Student: The target is a DUF2141 domain-containing protein from Spirosomataceae.

Target sequence: MLMASVEMAPAQLSVEITKLTQSGGTLRVALYKPGAKFGKTTPDFYKNIAINQPGNQVVSFEVPPGTYAVAVYHDLNDNNKMDRNLIGYPKEPFGFSNNYRPTVAAPDFEDCAFQLTEKGATISISLID

Starting binder: ESEMEKIIKKYQRMLRELQREYQRLLKELEAAAGSSKKKRVALLIMMFFVRIEMRAAMRAMKAELKEEEEREAAQ

The predicted pose of the binder on its target:
């Protein structure tokens, strides 16, 4: 009986990314399950979207219901590193689920956590630049 | 030489560059111990995304090697 695995059937998670004002590069979207060290280990799921023009993007994941967190950034020059300004702050737009704003600490999973049910979910992340 | 070797070298170079960037950011974070919280948080955010990029590069290499292996087997 497949139910012995405790894994539920996949549900659709739609992640809308807004404030995507610059063209070019790659939108990189990472999805984390609980129990992983958010940002300290590899993401559980990951997608790259080529950006040809400004405008909102929707990225879909099909994953079991549960608790998740999302991190995203817009890699504007496709050089596989995050560029920064003269004071060391990231130049490239980025965001986290729940629109967590990391002002005094890097995000923890709990700051960015949301629920995905069997009915699916849509969340929205507004990029910060 | 071989297409498999070209793929491996491409991603090894990318991973080395990402590792250097991570180490540079780490050294800068250590040197920023007395700096503003905003500066330290900015460094931590960049390190956050560099680690994501490292894993993305490893996954991309694995996928390209699998495609090349299948292409060679079909010939």
């Amino acid at each position: 009986m497949l139910m012995a695995s405790v894994e539920m059937a996949p549900a659709q998670l739609s992640v809308e990314i807004t404030k995507l004002t610059q063209s070019g590069g790659t939108l990189r979207v990472a999805l984390y399950k609980p129990g992983a060290k958010f940002g300290k280990t590899t993401p559980d799921f990951y997608k790259n979207i080529a950006i040809n023009q400004p405008g909102n993007q929707v990225v879909s994941f099909e994953v079991p219901p549960g608790t998740y967190a999302v991190a995203v950034y817009h890699d504007l020059n496709d050089n596989n590193k995050m560029d920064r300004n003269l004071i060391g702050y990231p130049k490239e737009p980025f965001g986290f689920s729940n629109n967590y704003r990391p002002t005094v600490a890097a995000p923890d999973f709990e700051d960015c956590a949301f629920q995905l049910t069997e009915k699916g979910a849509t969340i929205s992340i507004s990029l910060i630049d | 030489e071989s297409e498999m070797e070209k793929i491996i070298k491409k991603y090894q170079r990318m991973l080395r560059e990402l590792q250097r960037e991570y180490q540079r950011l780490l050294k800068e974070l250590e040197a920023a111990a007395g700096s503003s919280k905003k500066k330290r948080v900015a460094l931590l955010i960049m390190m956050f995304f560099v680690r994501i990029e490292m894993r993305a590069a490893m996954r991309a290499m694995k996928a390209e090697l699998k495609e090349e292996e299948e292409r060679e087997a079909a010939q």

Every structure and binding outcome here comes from computation, not measurement.

What does the binder swap M46L do?

Tutor: M46, on helix 2, has no reliable contacts because the starting binder cannot be placed with confidence. Predicted binding is improved, and this mutant becomes the parent sequence. L46 rests against target M82, R84 and P90, where branched leucine may fit better than flexible methionine.

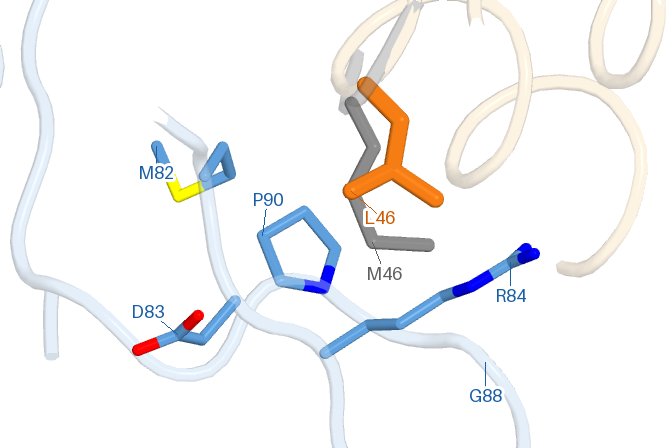
M46L beside target M82, R84 and P90, with the old side chain gray, the new one orange and target residues blue. Here and below, any dashes link polar atoms that lie close in one sampled model; some don't hold up in repeat predictions, and the text doesn't count them.

Student: What about R55K?

Tutor: R55 touches target T42, P43 and Y46 and hydrogen-bonds to the P43 backbone. The mutant comes out ahead in the prediction and is kept. Lysine makes the same contacts, while binder R59 loses target Y46, so the contacts don't explain the gain.

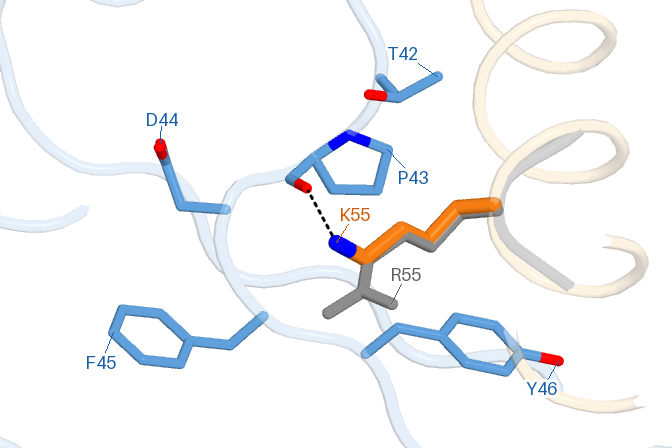
R55K near target T42, P43 and Y46.

Student: And V41K, L46I and F48I together?

Tutor: V41 meets target P102 and A105, and L46 meets target M82, R84 and P90. F48 sits among target Y32, F38, G39, A71, F96 and P107. Predicted affinity decreases sharply, and no dependable pose remains. Disturbing three largely nonpolar patches may be too much, but no single swap can be blamed.

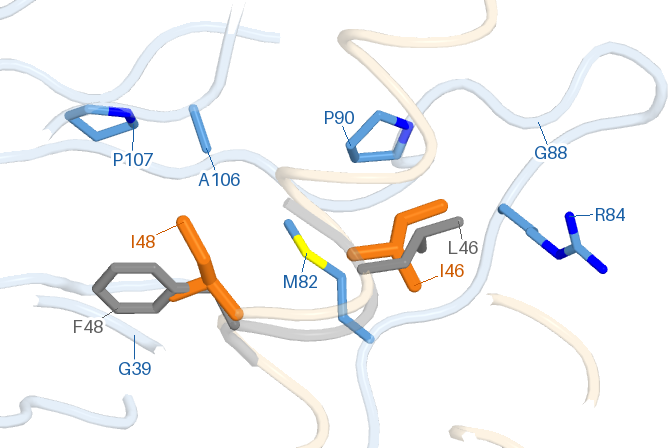
F48I and L46I with target G39, M82, P90 and P107.

Student: How does V41L fare alone?

Tutor: Valine lies against the target loop at P102 and A105. Predicted binding is reduced. Leucine keeps both and adds target T103, while binder K37 reaches target V104. The extra contacts don't account for the loss, though compact valine may suit this loop better.

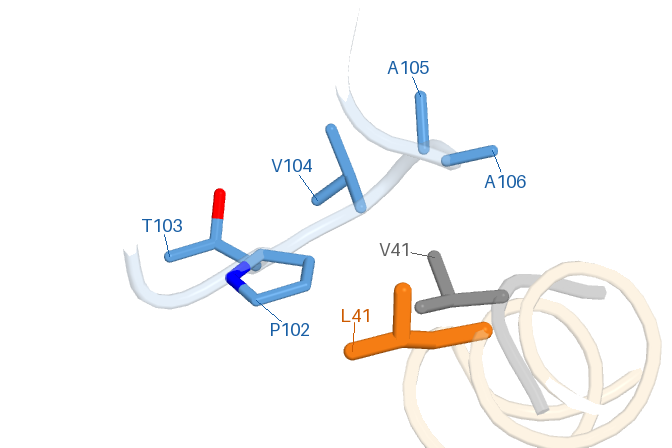
V41L along the target loop from P102 to A106.

Student: What happens with R51W?

Tutor: R51 contacts target K40 and T41, hydrogen-bonding to the K40 backbone. The swap is predicted to be very harmful. Tryptophan keeps that bond and touches target G39 and K40. Contacts elsewhere rearrange: some appear, but binder F48 loses target Y32 and binder I52 loses target P43. The bulky ring may unsettle its neighbors.

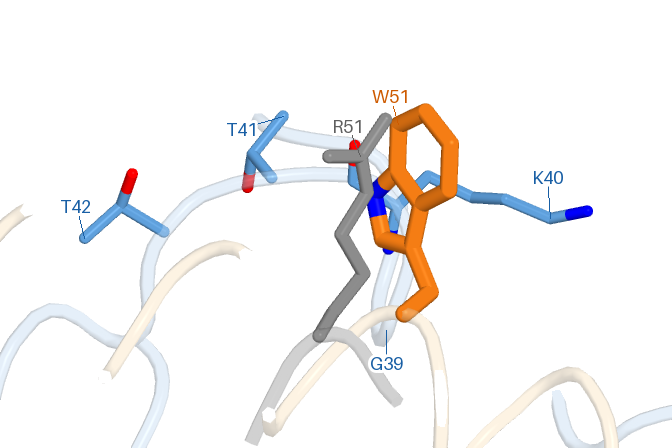
R51W beside target G39, K40 and T41.

Student: And L43N, L46K and A56E?

Tutor: L43 grazes target R84, L46 occupies its patch by target M82, and A56 meets target R28 and Y46. This mutant comes out far behind in the prediction. It docks differently, with N43 free, K46 at target K40 and T41, and E56 along target P102 to A105. Adding charges to a nonpolar face probably disfavors the earlier arrangement.

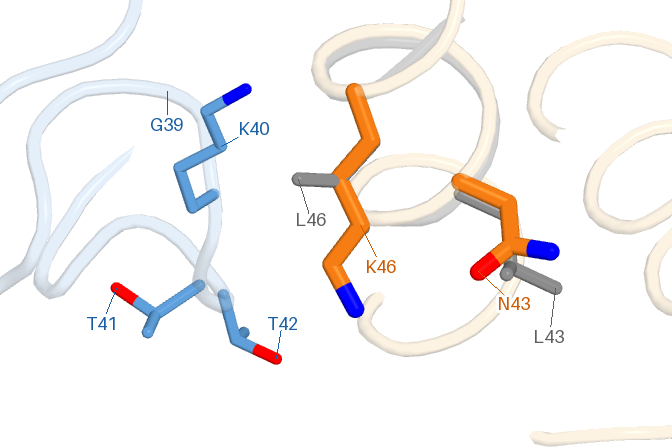
L46K and L43N with target K40 and T41, the parent overlaid on the mutant's pose.

Student: What does A42L do?

Tutor: A42 lies against target Y89. Predicted affinity decreases greatly. The binder shifts, putting L42 by target T41, and binder I45, L46 and I52 lose target P90, M82 and P43, respectively. There seems to be room for only a small side chain here.

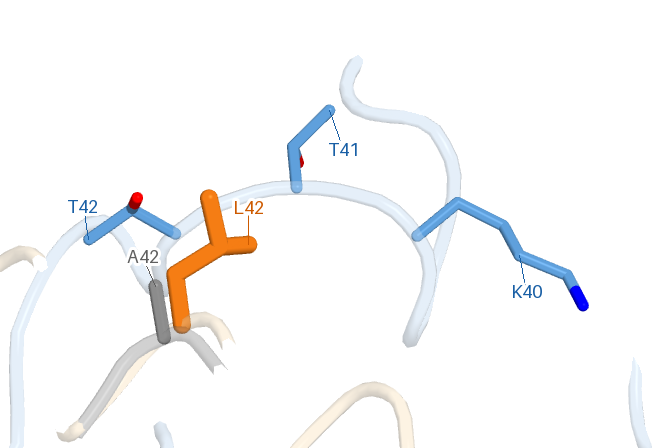
A42L near target K40, T41 and T42, the parent overlaid on the mutant's pose.

Student: How about I45E?

Tutor: I45 nestles against target P90, F94 and P102. Predicted binding is severely reduced, and the binder's placement becomes uncertain. Those nonpolar rings likely offer a carboxylate nothing in return for shedding its water.

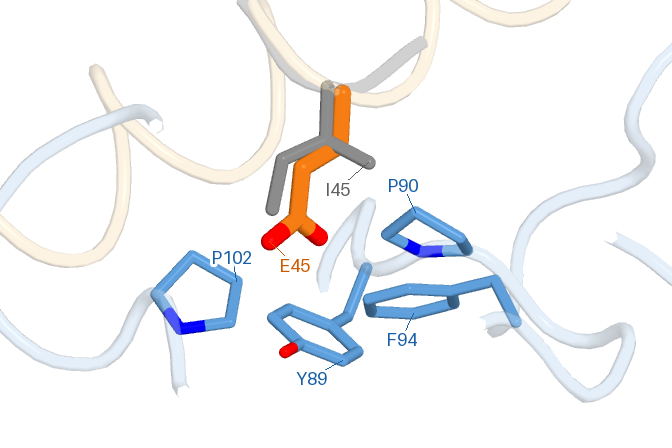
I45E with target P90, F94 and P102, the mutant overlaid on the parent's pose.

Student: And F48H with K55R?

Tutor: F48 fills the target's aromatic pocket around F38 and F96, while K55 touches target T42, P43 and Y46. The pair comes out far behind in the prediction, without a reliable pose. Smaller, more polar histidine may suit the pocket poorly, but restoring arginine also undoes an earlier gain.

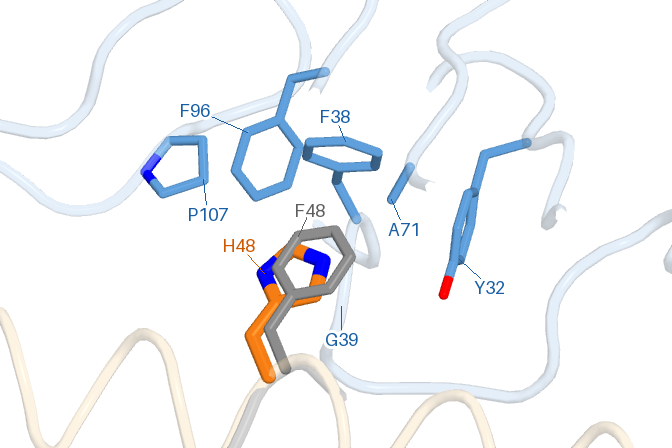
F48H among target Y32, F38, F96 and P107.

Student: What about V41I with F48Y?

Tutor: V41 touches target P102 and A105, and F48 occupies that same pocket. Together the swaps are predicted to be very harmful, leaving no trustworthy placement. Tyrosine's hydroxyl may be hard to bury, or isoleucine may crowd the loop. This mutant cannot separate the two.

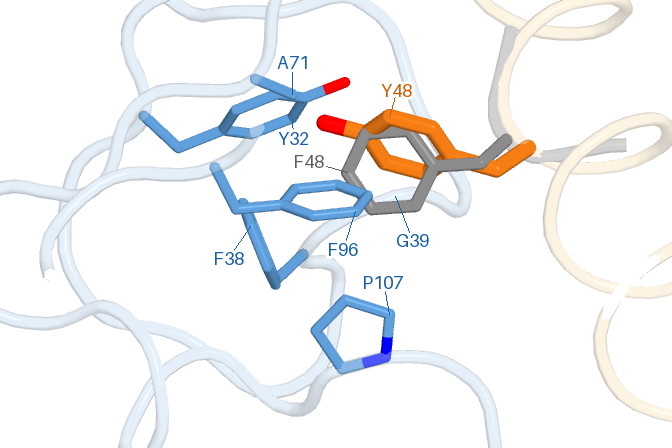
F48Y among target Y32, F38, A71 and F96.

Student: What does M14N do on helix 1?

Tutor: M14 only brushes target N80. Predicted affinity decreases, even though asparagine contacts N80 and hydrogen-bonds to it. Asparagine is a poor helix former, which may outweigh the new bond.

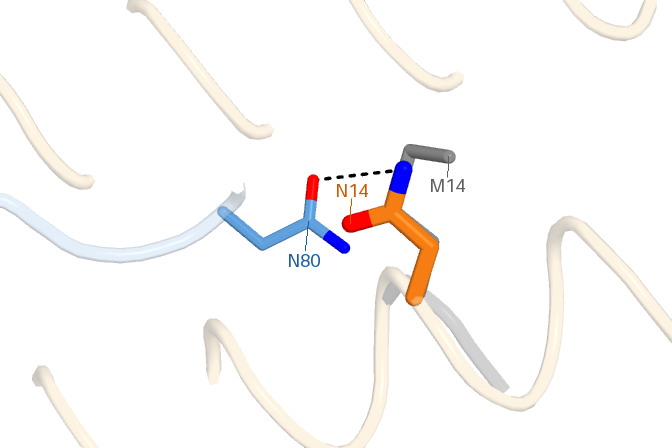
M14N beside target N80.

Student: And L44K with E53D?

Tutor: L44 touches target A106. E53 contacts target Y73, N80 and K81, hydrogen-bonds to Y73, and forms a salt bridge with target R28 near the like-charged D75. Predicted binding is improved, so both swaps enter the parent sequence. K44 still touches A106. D53 loses the salt bridge but keeps the Y73 bond and adds backbone-mediated bonds with target N80 and M82. Those bonds or less repulsion from D75 may help, though neither swap is isolated.

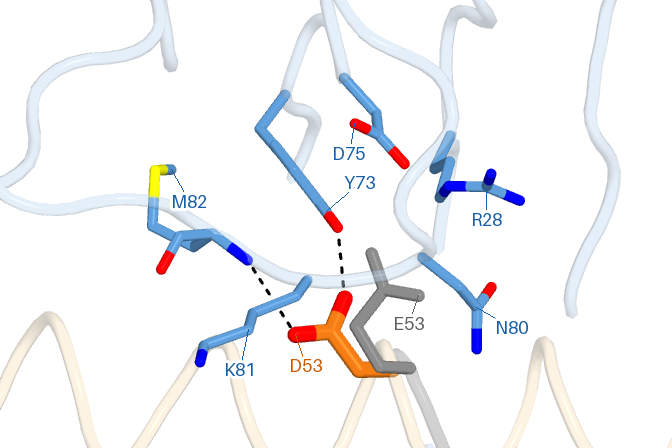
E53D among target R28, Y73, D75, N80 and M82.

Student: How does M14L fare?

Tutor: M14 now rests against target N80. Predicted binding is essentially unchanged, and the parent sequence stays. Leucine only skims N80, suggesting that a nonpolar, helix-friendly residue matters more here than that contact.

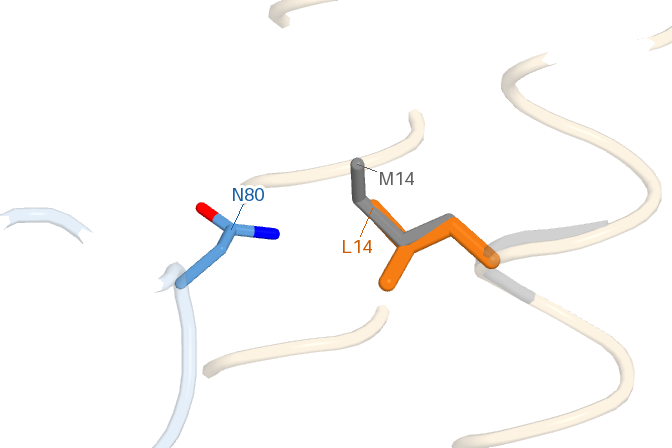
M14L beside target N80.

Student: What about E17S?

Tutor: E17, on helix 1, has no lasting contact with the target. The swap is predicted to be harmless, but isn't kept. Serine has none either, which probably explains the tie.

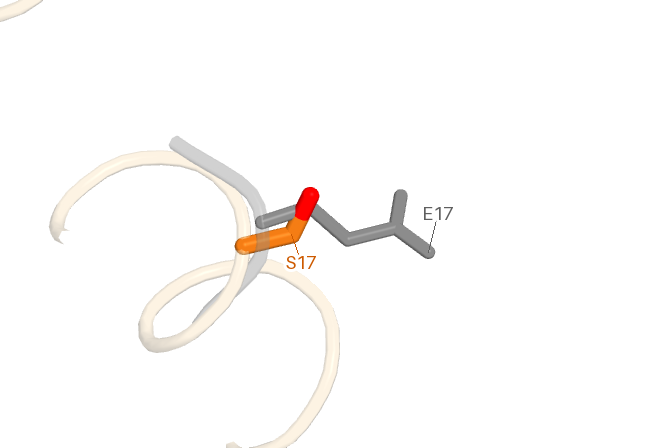
E17S, with no target residue close enough to draw.

Student: And E17S together with L26K and E30K?

Tutor: None of these helix 1 residues consistently touches the target. The mutant comes out about level in the prediction and is set aside. Binder V41 gains target V104, but the new side chains find no steady partner, so these positions seem tolerant.

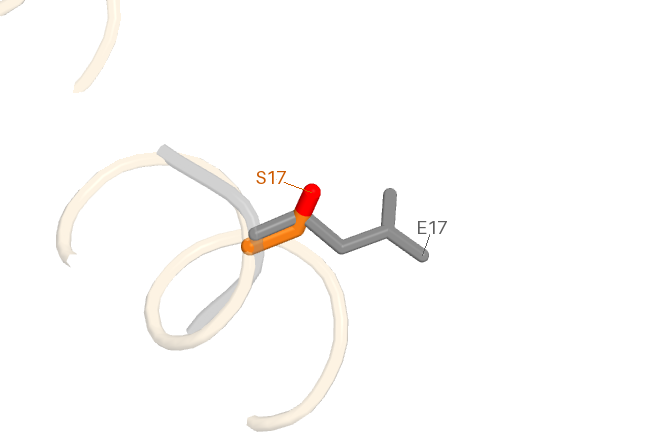
E17S in the combined mutant, with no target residue nearby.

Student: What happens with F49I, I52W and K55R?

Tutor: F49 lies among target V72, Y73, M82, F94 and F96. I52 meets target A30, P43 and Y46, and K55 shares the latter two. Predicted affinity decreases steeply, and no convincing pose emerges. Removing one ring may leave a gap and adding another may cause crowding, while arginine was already disfavored at 55.

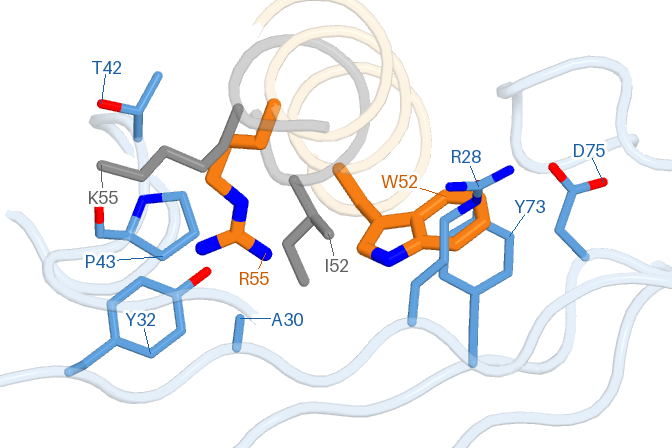
I52W and K55R near target A30, T42 and P43, the mutant overlaid on the parent's pose.

Student: And M14L, D53E and A57G?

Tutor: M14 touches target N80 and A57 grazes it, while D53 bonds with target Y73, N80 and M82. The combination is predicted to be helpful and is kept. L14 contacts N80, E53 hydrogen-bonds to target Y46 and Y73, and G57 has no stable partner. Binder L18 and E21 now reach target K81, although binder F48 and R51 lose some contacts. Closer engagement of helix 1 may contribute, but no swap earns the credit alone.

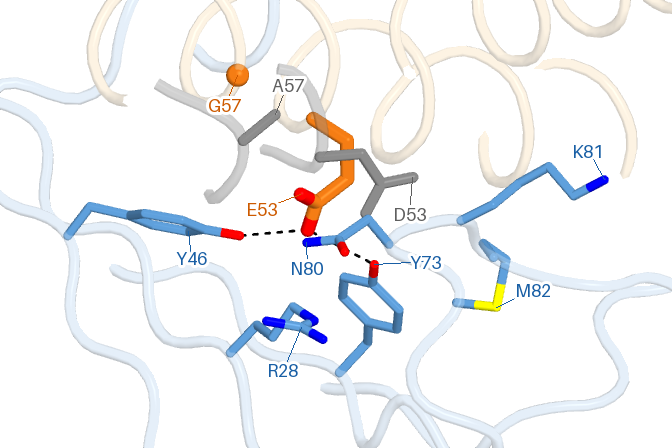
D53E and A57G near target Y46, Y73, N80 and K81.

Student: Which design is best overall?

Tutor: That mutant, which comes out far ahead of the start in the prediction and has a confidently modelled interface. It carries M14L, L44K, M46L, R55K and A57G, with glutamate restored at 53.

Final binder: ESEMEKIIKKYQRLLRELQREYQRLLKELEAAAGSSKKKRVALKILMFFVRIEMKAGMRAMKAELKEEEEREAAQ

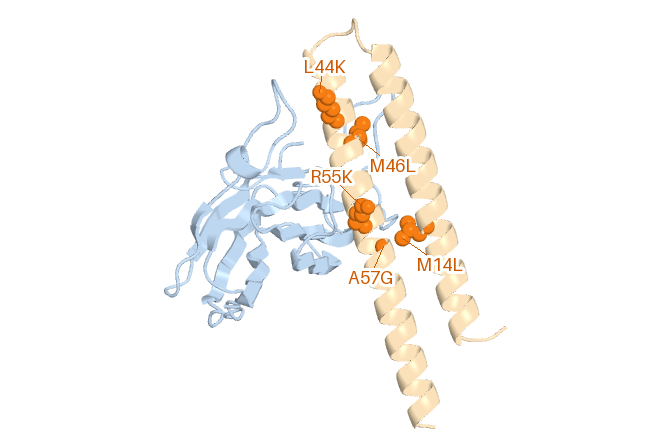
The final complex, with the target pale blue, the binder pale orange and side chains that differ from the start as orange spheres.

Student: What does this target want from a binder?

Tutor: The predictions favor a closely fitted nonpolar face on helix 2. Binder I45 and L46 cover the region around target P90, while F48 and F49 sit among the aromatic rings around target F96. Compact V41 and A42 suit the neighboring target loops, and binder I52 meets target A30 and P43.

Around that core, they favor arginine over tryptophan at binder position 51 and lysine over arginine at 55. Either acidic residue at 53 can hydrogen-bond to target Y73. Helix 1 accepts methionine or leucine at 14, and in the final model its E21 and E28 form salt bridges with target R84.

They disfavor charge in the core, extra bulk at 41 or 42, and asparagine at 14. Every mutant replacing F48 or F49 also falls far behind in predicted binding, though each carries other swaps too.